The surface this nanobody covers belongs to a YegJ family protein from Prosthecobacter sp. It combines a helical stretch rich in acidic and greasy side chains, a patch of strands bearing a tryptophan, and several loops.

Target sequence (possibly one domain of the protein): MRFAVLLVCLTCLNSCGRSKSDSVVKREGNPDYVRVGGESEEKMNEAIAQSRKEIGTFIEALANPKPSYTHLSVKKPFPYQDGDLTAHEHIWLTEVSFKDGKFYGRVGSDPVDVKDLKLGDEVELAKEEASDWMIIDEGFLIGGYTILALRDAMPPDEQKEFDEQFPYKTRAK

Starting nanobody: QVQLQESGGGLVQPGGSLRLSCAASGTTIRFRNMGWYRQAPGKERELVASILFPGFQKYAESVEGRFTISRDNVKNTLYLQMNSLKPEDTAMYYCRDITSGSWGQGTQVTVSS

Computed backbone of the complex, before any changes:
Amino acid sequence: MRFAVLLVCLTCLNSCGRSKSDSVVKREGNPDYVRVGGESEEKMNEAIAQSRKEIGTFIEALANPKPSYTHLSVKKPFPYQDGDLTAHEHIWLTEVSFKDGKFYGRVGSDPVDVKDLKLGDEVELAKEEASDWMIIDEGFLIGGYTILALRDAMPPDEQKEFDEQFPYKTRAK
Amino acid sequence: QVQLQESGGGLVQPGGSLRLSCAASGTTIRFRNMGWYRQAPGKERELVASILFPGFQKYAESVEGRFTISRDNVKNTLYLQMNSLKPEDTAMYYCRDITSGSWGQGTQVTVSS
Repeated sequence: MRFAVLLVCLTCLNSCGRSKSDSVVKREGNPDYVRVGGESEEKMNEAIAQSRKEIGTFIEALANPKPSYTHLSVKKPFPYQDGDLTAHEHIWLTEVSFKDGKFYGRVGSDPVDVKDLKLGDEVELAKEEASDWMIIDEGFLIGGYTILALRDAMPPDEQKEFDEQFPYKTRAK
Repeated sequence: QVQLQESGGGLVQPGGSLRLSCAASGTTIRFRNMGWYRQAPGKERELVASILFPGFQKYAESVEGRFTISRDNVKNTLYLQMNSLKPEDTAMYYCRDITSGSWGQGTQVTVSS
């Protein structure tokens, strides 16, 4: 069985359906998803909250980039309908800039569930809408709180493989 | 150790399609920076497409809109779907685990009428 997990932040109530989704998408092919629910949903929401608390670090990095930075990215939730629920697909953006309280960037990967969005599309988001951010500095991951929360939601054997294969270094603490 | 085995190359007419595959072992491609490169005779090897962790896709300008990189995490296999092929796409195509620097052996793609 192939597992696809929509990287989700449970973000909204709406008038037509259930207010929450950490949806997991099982798809044949090549999805980059992990099933999330229960305690893992709480850890994901905590990761998103932490990323928002620390977003000033990312904004400063955009304004004053170091030569050692190799990736700067922010993650945007995009709404879509999953039956009678509003769900979100969280997609990392590339070529990110910040002006007047908004991030601007390009969709960094092919969307899976959002129909009217394509790789490379120019998009914007308010600072408060960001669901994560990351900086790679001399191979170290700064931020990426939801990446680490998703790692923690994996089965133990998958966690071990993630740790062995992950291309970036993480903070020791 | 990382081992990468490409397949799916061949001779095709202009406008045709091919799907290249790269079966990987000793690495989990879902968690890695992976890419397709090509080398035409007399030219340097160039990046064609890549997937960088956590999922960023990049394409050479000459192939954008025609080629699609993808992966199957269950099969641990990287793909390059090549549509609307042109004679200029003729090259040896290589799979790469960019994170480790490992290369596959290559598969030949030849586009001629």

Every structure and binding effect here comes from a prediction model, not a laboratory test. Residues are numbered sequentially along each chain, without an antibody numbering scheme. Each trial mutates the current lead, the best nanobody so far, which at first is the starting design.

## Trial 1: R30G

The binder's R30, in CDR1, forms a salt bridge with E158 on a target helix. Between the current lead and R30G, the better predicted binder is the lead. The variant finds no reliable placement. Glycine leaves nothing to reach the target and probably loosens the loop.

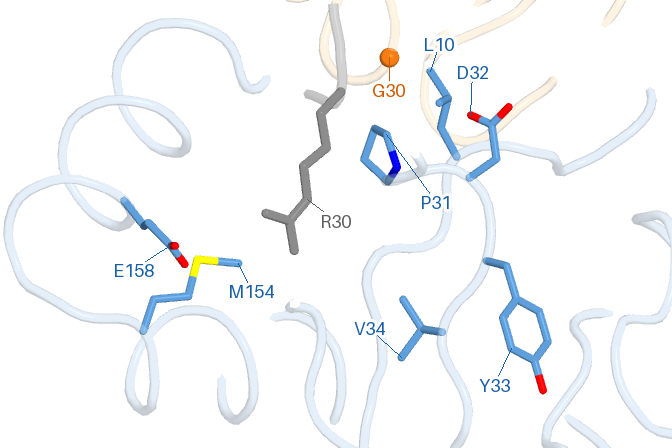
R30G near the target's D32, M154 and E158, with the old side chain gray, the new one orange and the target blue. Each close-up shows one of several predicted models, with close polar atoms joined by dashes; the text counts only contacts that most of the models share.

## Trial 2: F53L

In CDR2, F53 lies against the target's I147, F162, F166, P167 and Y168. The predicted affinity of F53L seems about the same as the lead's, so it is not kept. Leucine holds only F166 and P167, but the binder's P54 picks up I147 and its Q57 gains contacts with S109 and D110. These may offset the missing ring.

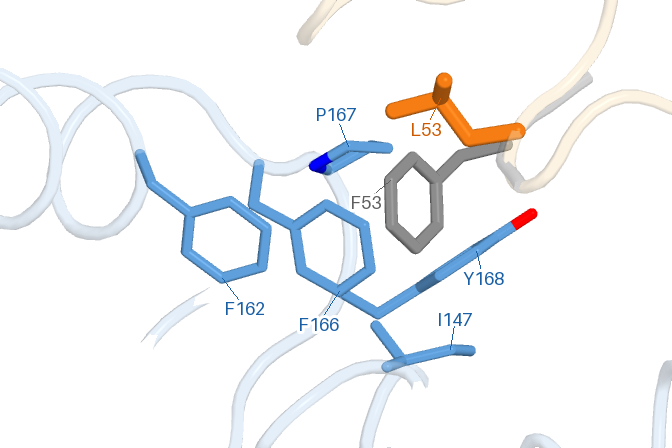
F53L among the target's I147, F162, F166, P167 and Y168.

## Trial 3: R30W

Tryptophan now replaces the arginine that pairs with the target's E158. R30W is expected to roughly match the current lead's affinity, and the lead stays. The binder shifts, and the indole rests on the target's P31, M154 and F162. Nonpolar contact can apparently stand in for the salt bridge, whereas glycine offers neither.

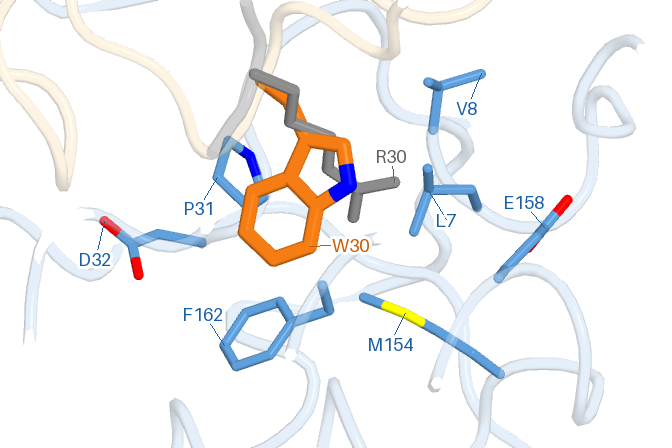
R30W with the target's P31, M154, E158 and F162.

## Trial 4: R32S

R32, in CDR1, leans on the target's Q165 and hydrogen bonds to its backbone. With R32S, predicted binding stays about flat, and the lead is unchanged. Serine only grazes Q165, and the binder's T28 and F31 stop packing against it as the pose moves. Arginine seems dispensable, at least when its replacement is small and polar.

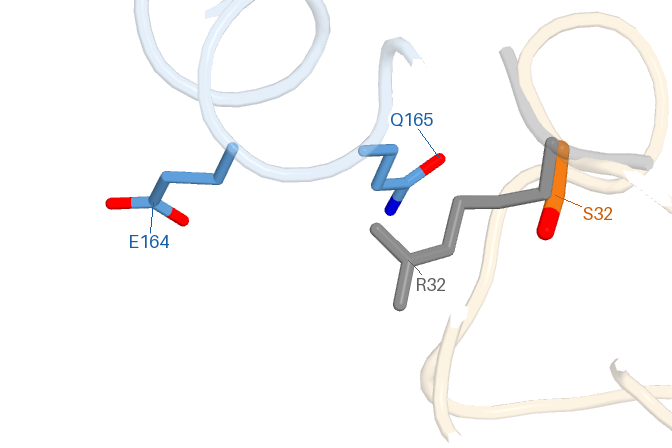
R32S beside the target's E164 and Q165.

## Trial 5: P54D

P54, in CDR2, sits on W92 and M134 of the target's strands. Of the current lead and P54D, the model favors the lead as the stronger binder. The variant has no dependable pose, plausibly because a carboxylate must give up its water to approach these greasy residues.

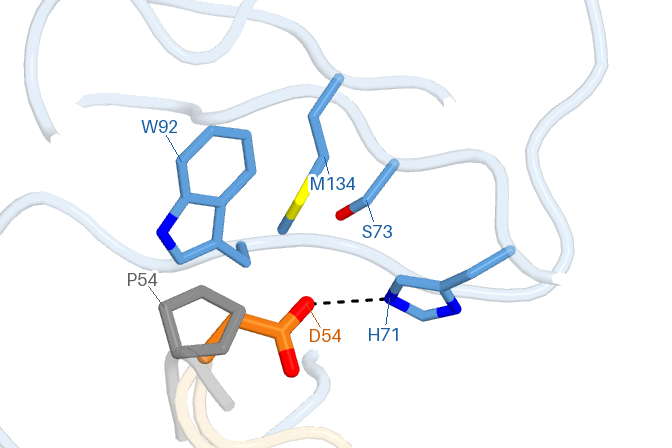
P54D near the target's H71, S73, W92 and M134.

## Trial 6: P54T

The same proline, resting on the target's W92 and M134, becomes threonine. Computed affinity for P54T is lower than the lead's, again without a settled pose. Threonine is neutral, so charge cannot be the whole problem. Its hydroxyl or its branching may suit this nonpolar spot poorly.

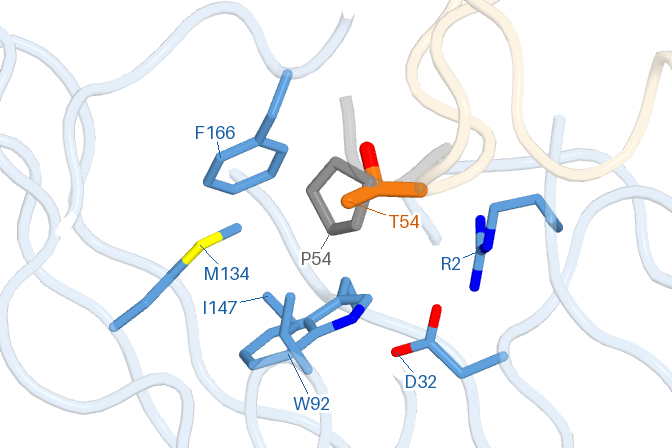
P54T with the target's W92, M134, I147 and F166.

## Trial 7: R32L

Leucine takes the place of the arginine that contacts the target's Q165. R32L is predicted to lose affinity, and the model cannot place it with confidence. Since serine is tolerated, losing arginine is an unlikely cause. A branched, greasy group may fit badly beside this polar part of the helix.

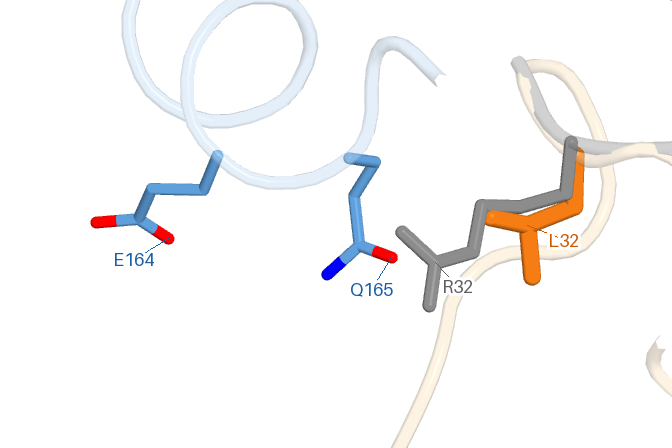
R32L next to the target's E164 and Q165.

## Trial 8: F31E/L52T/F56R

F31, in CDR1, nestles among the target's M154, E161, F162 and Q165. In CDR2, L52 has no steady contact, while F56 covers the target's S73, W92, T94, G108 and M134. If all three mutations are applied, predicted binding drops sharply and no convincing pose remains. Swapping both aromatic rings for charges probably strips away much of the packing, though no single mutation can be blamed.

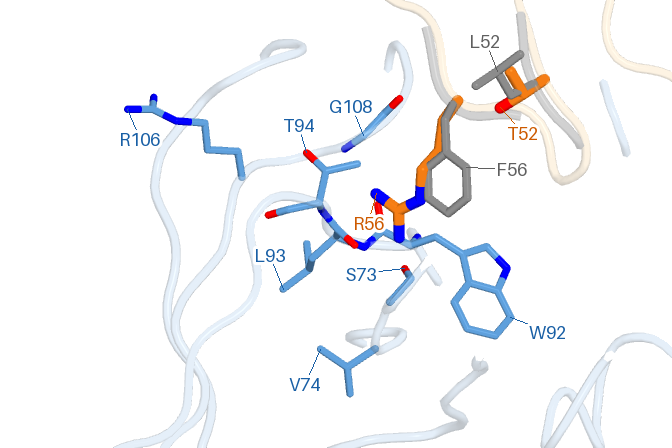
F56R and L52T near the target's S73, W92, T94 and G108, with the variant laid onto the earlier pose.

## Trial 9: T28Y

T28, in CDR1, hydrogen bonds to the target's E161, and both packs against Q165 and bonds to it through the backbone. Neither T28Y nor the current lead is the clearly better predicted binder, so threonine stays. Tyrosine gives up those bonds and lies against E161, apparently an even trade.

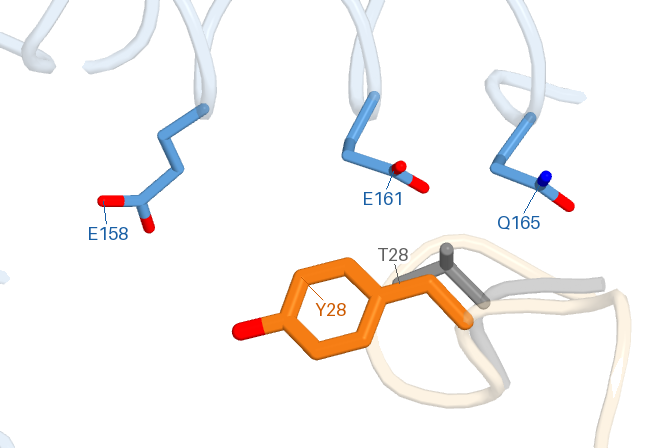
T28Y alongside the target's E158, E161 and Q165.

## Trial 10: Q57L

Q57, in CDR2, makes a backbone-to-backbone hydrogen bond with the target's G108 and touches L119. The modelled affinity of Q57L is far higher, and it becomes the current lead. Leucine keeps both interactions and adds packing on S109 and D110. A snugger fit along this target loop may help, although such modest changes hardly explain the size of the gain.

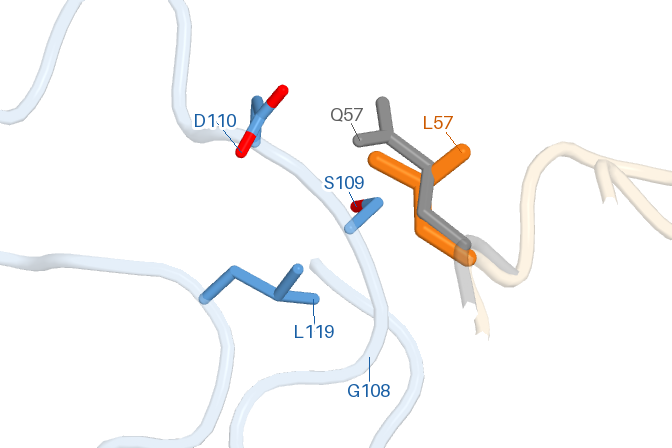
Q57L against the target's G108, S109, D110 and L119.

## Trial 11: P54A

In the Q57L lead, P54 rests on the target's W92. P54A is expected to keep about the same affinity and is not carried forward. The pose shifts, leaving alanine just brushing the target's V8, D32 and W92, while the binder's F53 trades I147 and F162 for M134 and Y168. A small nonpolar residue seems acceptable where aspartate and threonine are not.

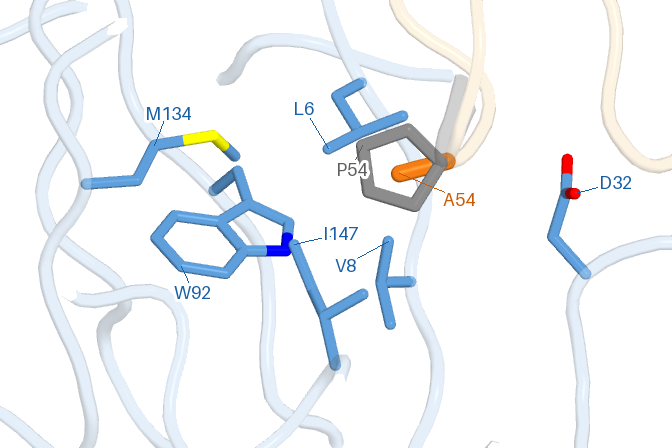
P54A near the target's V8, D32, W92 and M134.

## Trial 12: G55L/L57Q/T99V

In CDR2, G55 skims the target's G108 and S109, and L57, which reverts to glutamine, lines G108 to D110 and touches L119. T99, in CDR3, contacts the target's P167. With these mutations together, predicted binding goes up, and the variant becomes the current lead.

The binder repositions. L55 packs on S109, V99 keeps P167, and Q57 retains leucine's contacts while hydrogen bonding to both the backbone and side chain of D110. In CDR1, R30 gains a salt bridge to the target's E161. Added packing and polar bonds may both contribute, but the credit cannot be divided among the mutations.

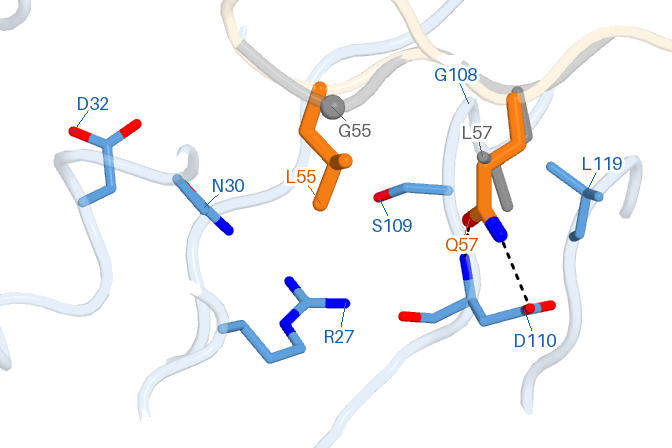
L57Q and G55L with the target's G108, S109, D110 and L119.

## Trial 13: P54A

With L55 beside it, P54 now contacts the target's W92, M134 and I147. Of the current lead and P54A, the better predicted binder is the variant, which takes over as lead.

Alanine itself only grazes the target's R27. As the pose moves, the binder's L52 settles onto F166, P167 and Y168, while T28 and R30 lose their bonds to E161. Removing proline may free CDR2 to reseat itself. The same mutation was neutral earlier, so its value appears to depend on the rest of the design.

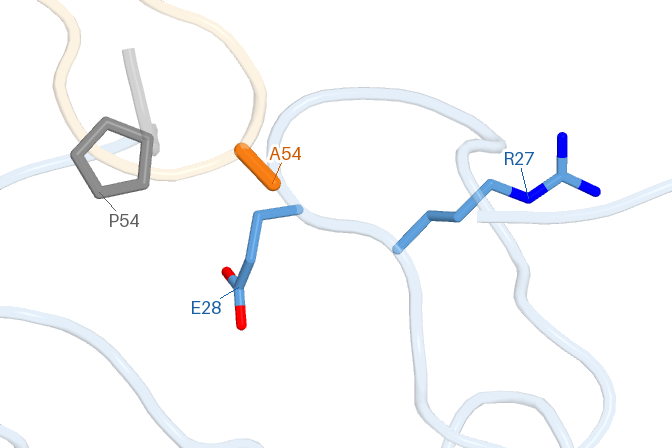
P54A near the target's R27 and E28, with the old binder laid onto the new pose.

## Trial 14: F31W

F31 still fits among the target's M154, E161, F162 and Q165, and now also makes a backbone hydrogen bond with Q165. Predicted affinity for F31W is far below the lead's, with no reliable pose. Tryptophan is aromatic too, so the likely trouble is an indole too large for the space.

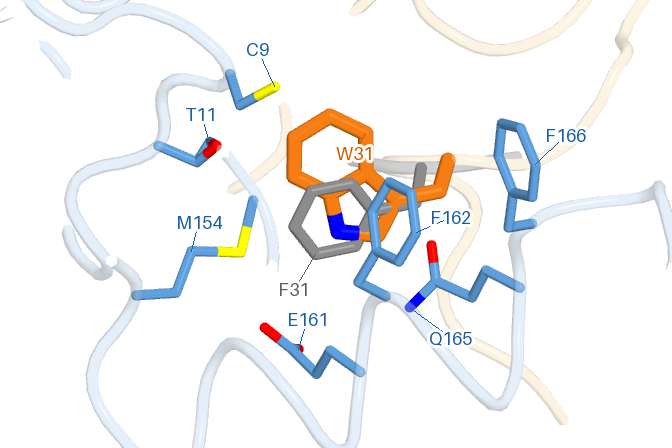
F31W among the target's M154, E161, F162 and Q165.

## Trial 15: F31P

Proline replaces the same phenylalanine on the target's helix. F31P is predicted to lose a great deal of affinity, and its placement is uncertain. Proline cannot match the ring's reach, lacks a backbone NH and may distort CDR1. With tryptophan also disfavored, this site seems selective for shape.

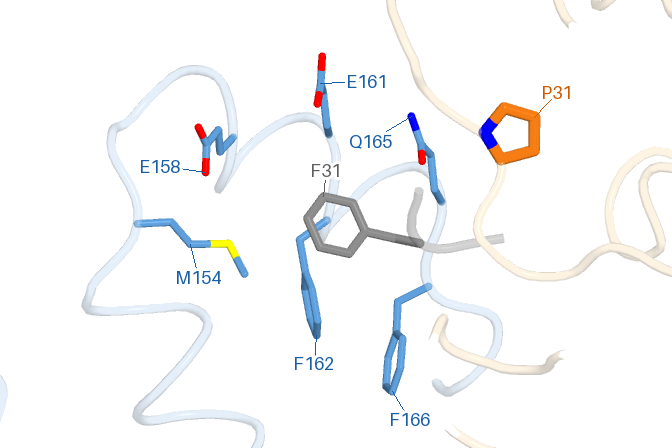
F31P near the target's M154, E161, F162 and Q165, with the variant laid onto the earlier pose.

## Trial 16: Q57Y

Q57 runs along the target's G108, S109 and D110, hydrogen bonding to G108 and D110. If it becomes tyrosine, computed binding falls steeply and the model finds no trustworthy pose. Leucine and glutamine have both been accommodated here, so the rigid ring is probably too bulky.

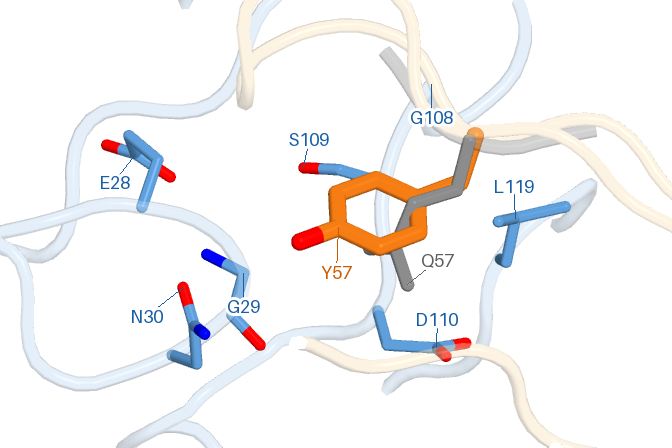
Q57Y by the target's G108, S109, D110 and L119, with the variant laid onto the earlier pose.

## What this target wants

The best design overall is the lead from trial 13, carrying P54A/G55L/T99V. It has a confidently modelled interface and is predicted to bind far better than the starting nanobody.

Final nanobody: QVQLQESGGGLVQPGGSLRLSCAASGTTIRFRNMGWYRQAPGKERELVASILFALFQKYAESVEGRFTISRDNVKNTLYLQMNSLKPEDTAMYYCRDIVSGSWGQGTQVTVSS

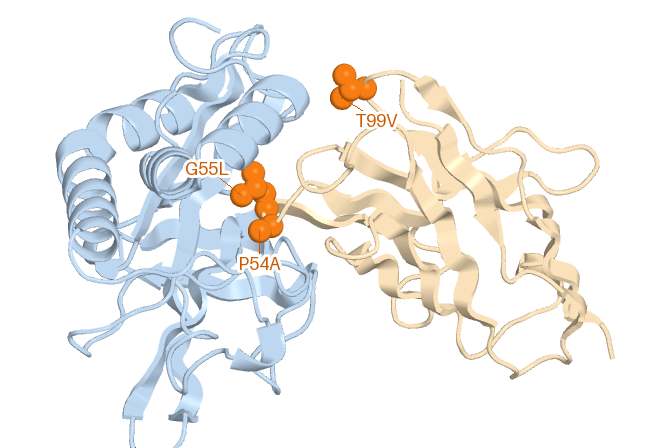
The final complex, with the target pale blue, the binder pale orange and side chains that differ from the start as orange spheres.

The predictions favor a nonpolar center supplied by CDR1 and CDR2. Phenylalanine suits binder position 31, against the target's M154 and F162. The binder's L52, F53 and L55 cover the greasy surface formed by I147, L150, F162 and F166 to Y168, with L55 also reaching W92. F56 covers the strands around W92 and M134, though it was never mutated alone.

Polar contacts ring that center. Binder position 57 favors a medium-sized residue along the target's G108 to D110, either leucine or, in the final setting, glutamine. Position 30 favors a long side chain, with the final arginine bridging to the target's D32 and E158. The untested framework residues R71 and N73 also hold the target's D32. Position 54 does best small and nonpolar, with alanine preferred once L55 and its accompanying mutations are present.

The predictions argue against glycine at binder position 30, tryptophan or proline at 31, leucine at 32, aspartate or threonine at 54, and tyrosine at 57. They also disfavor the combination that puts charges in place of F31 and F56.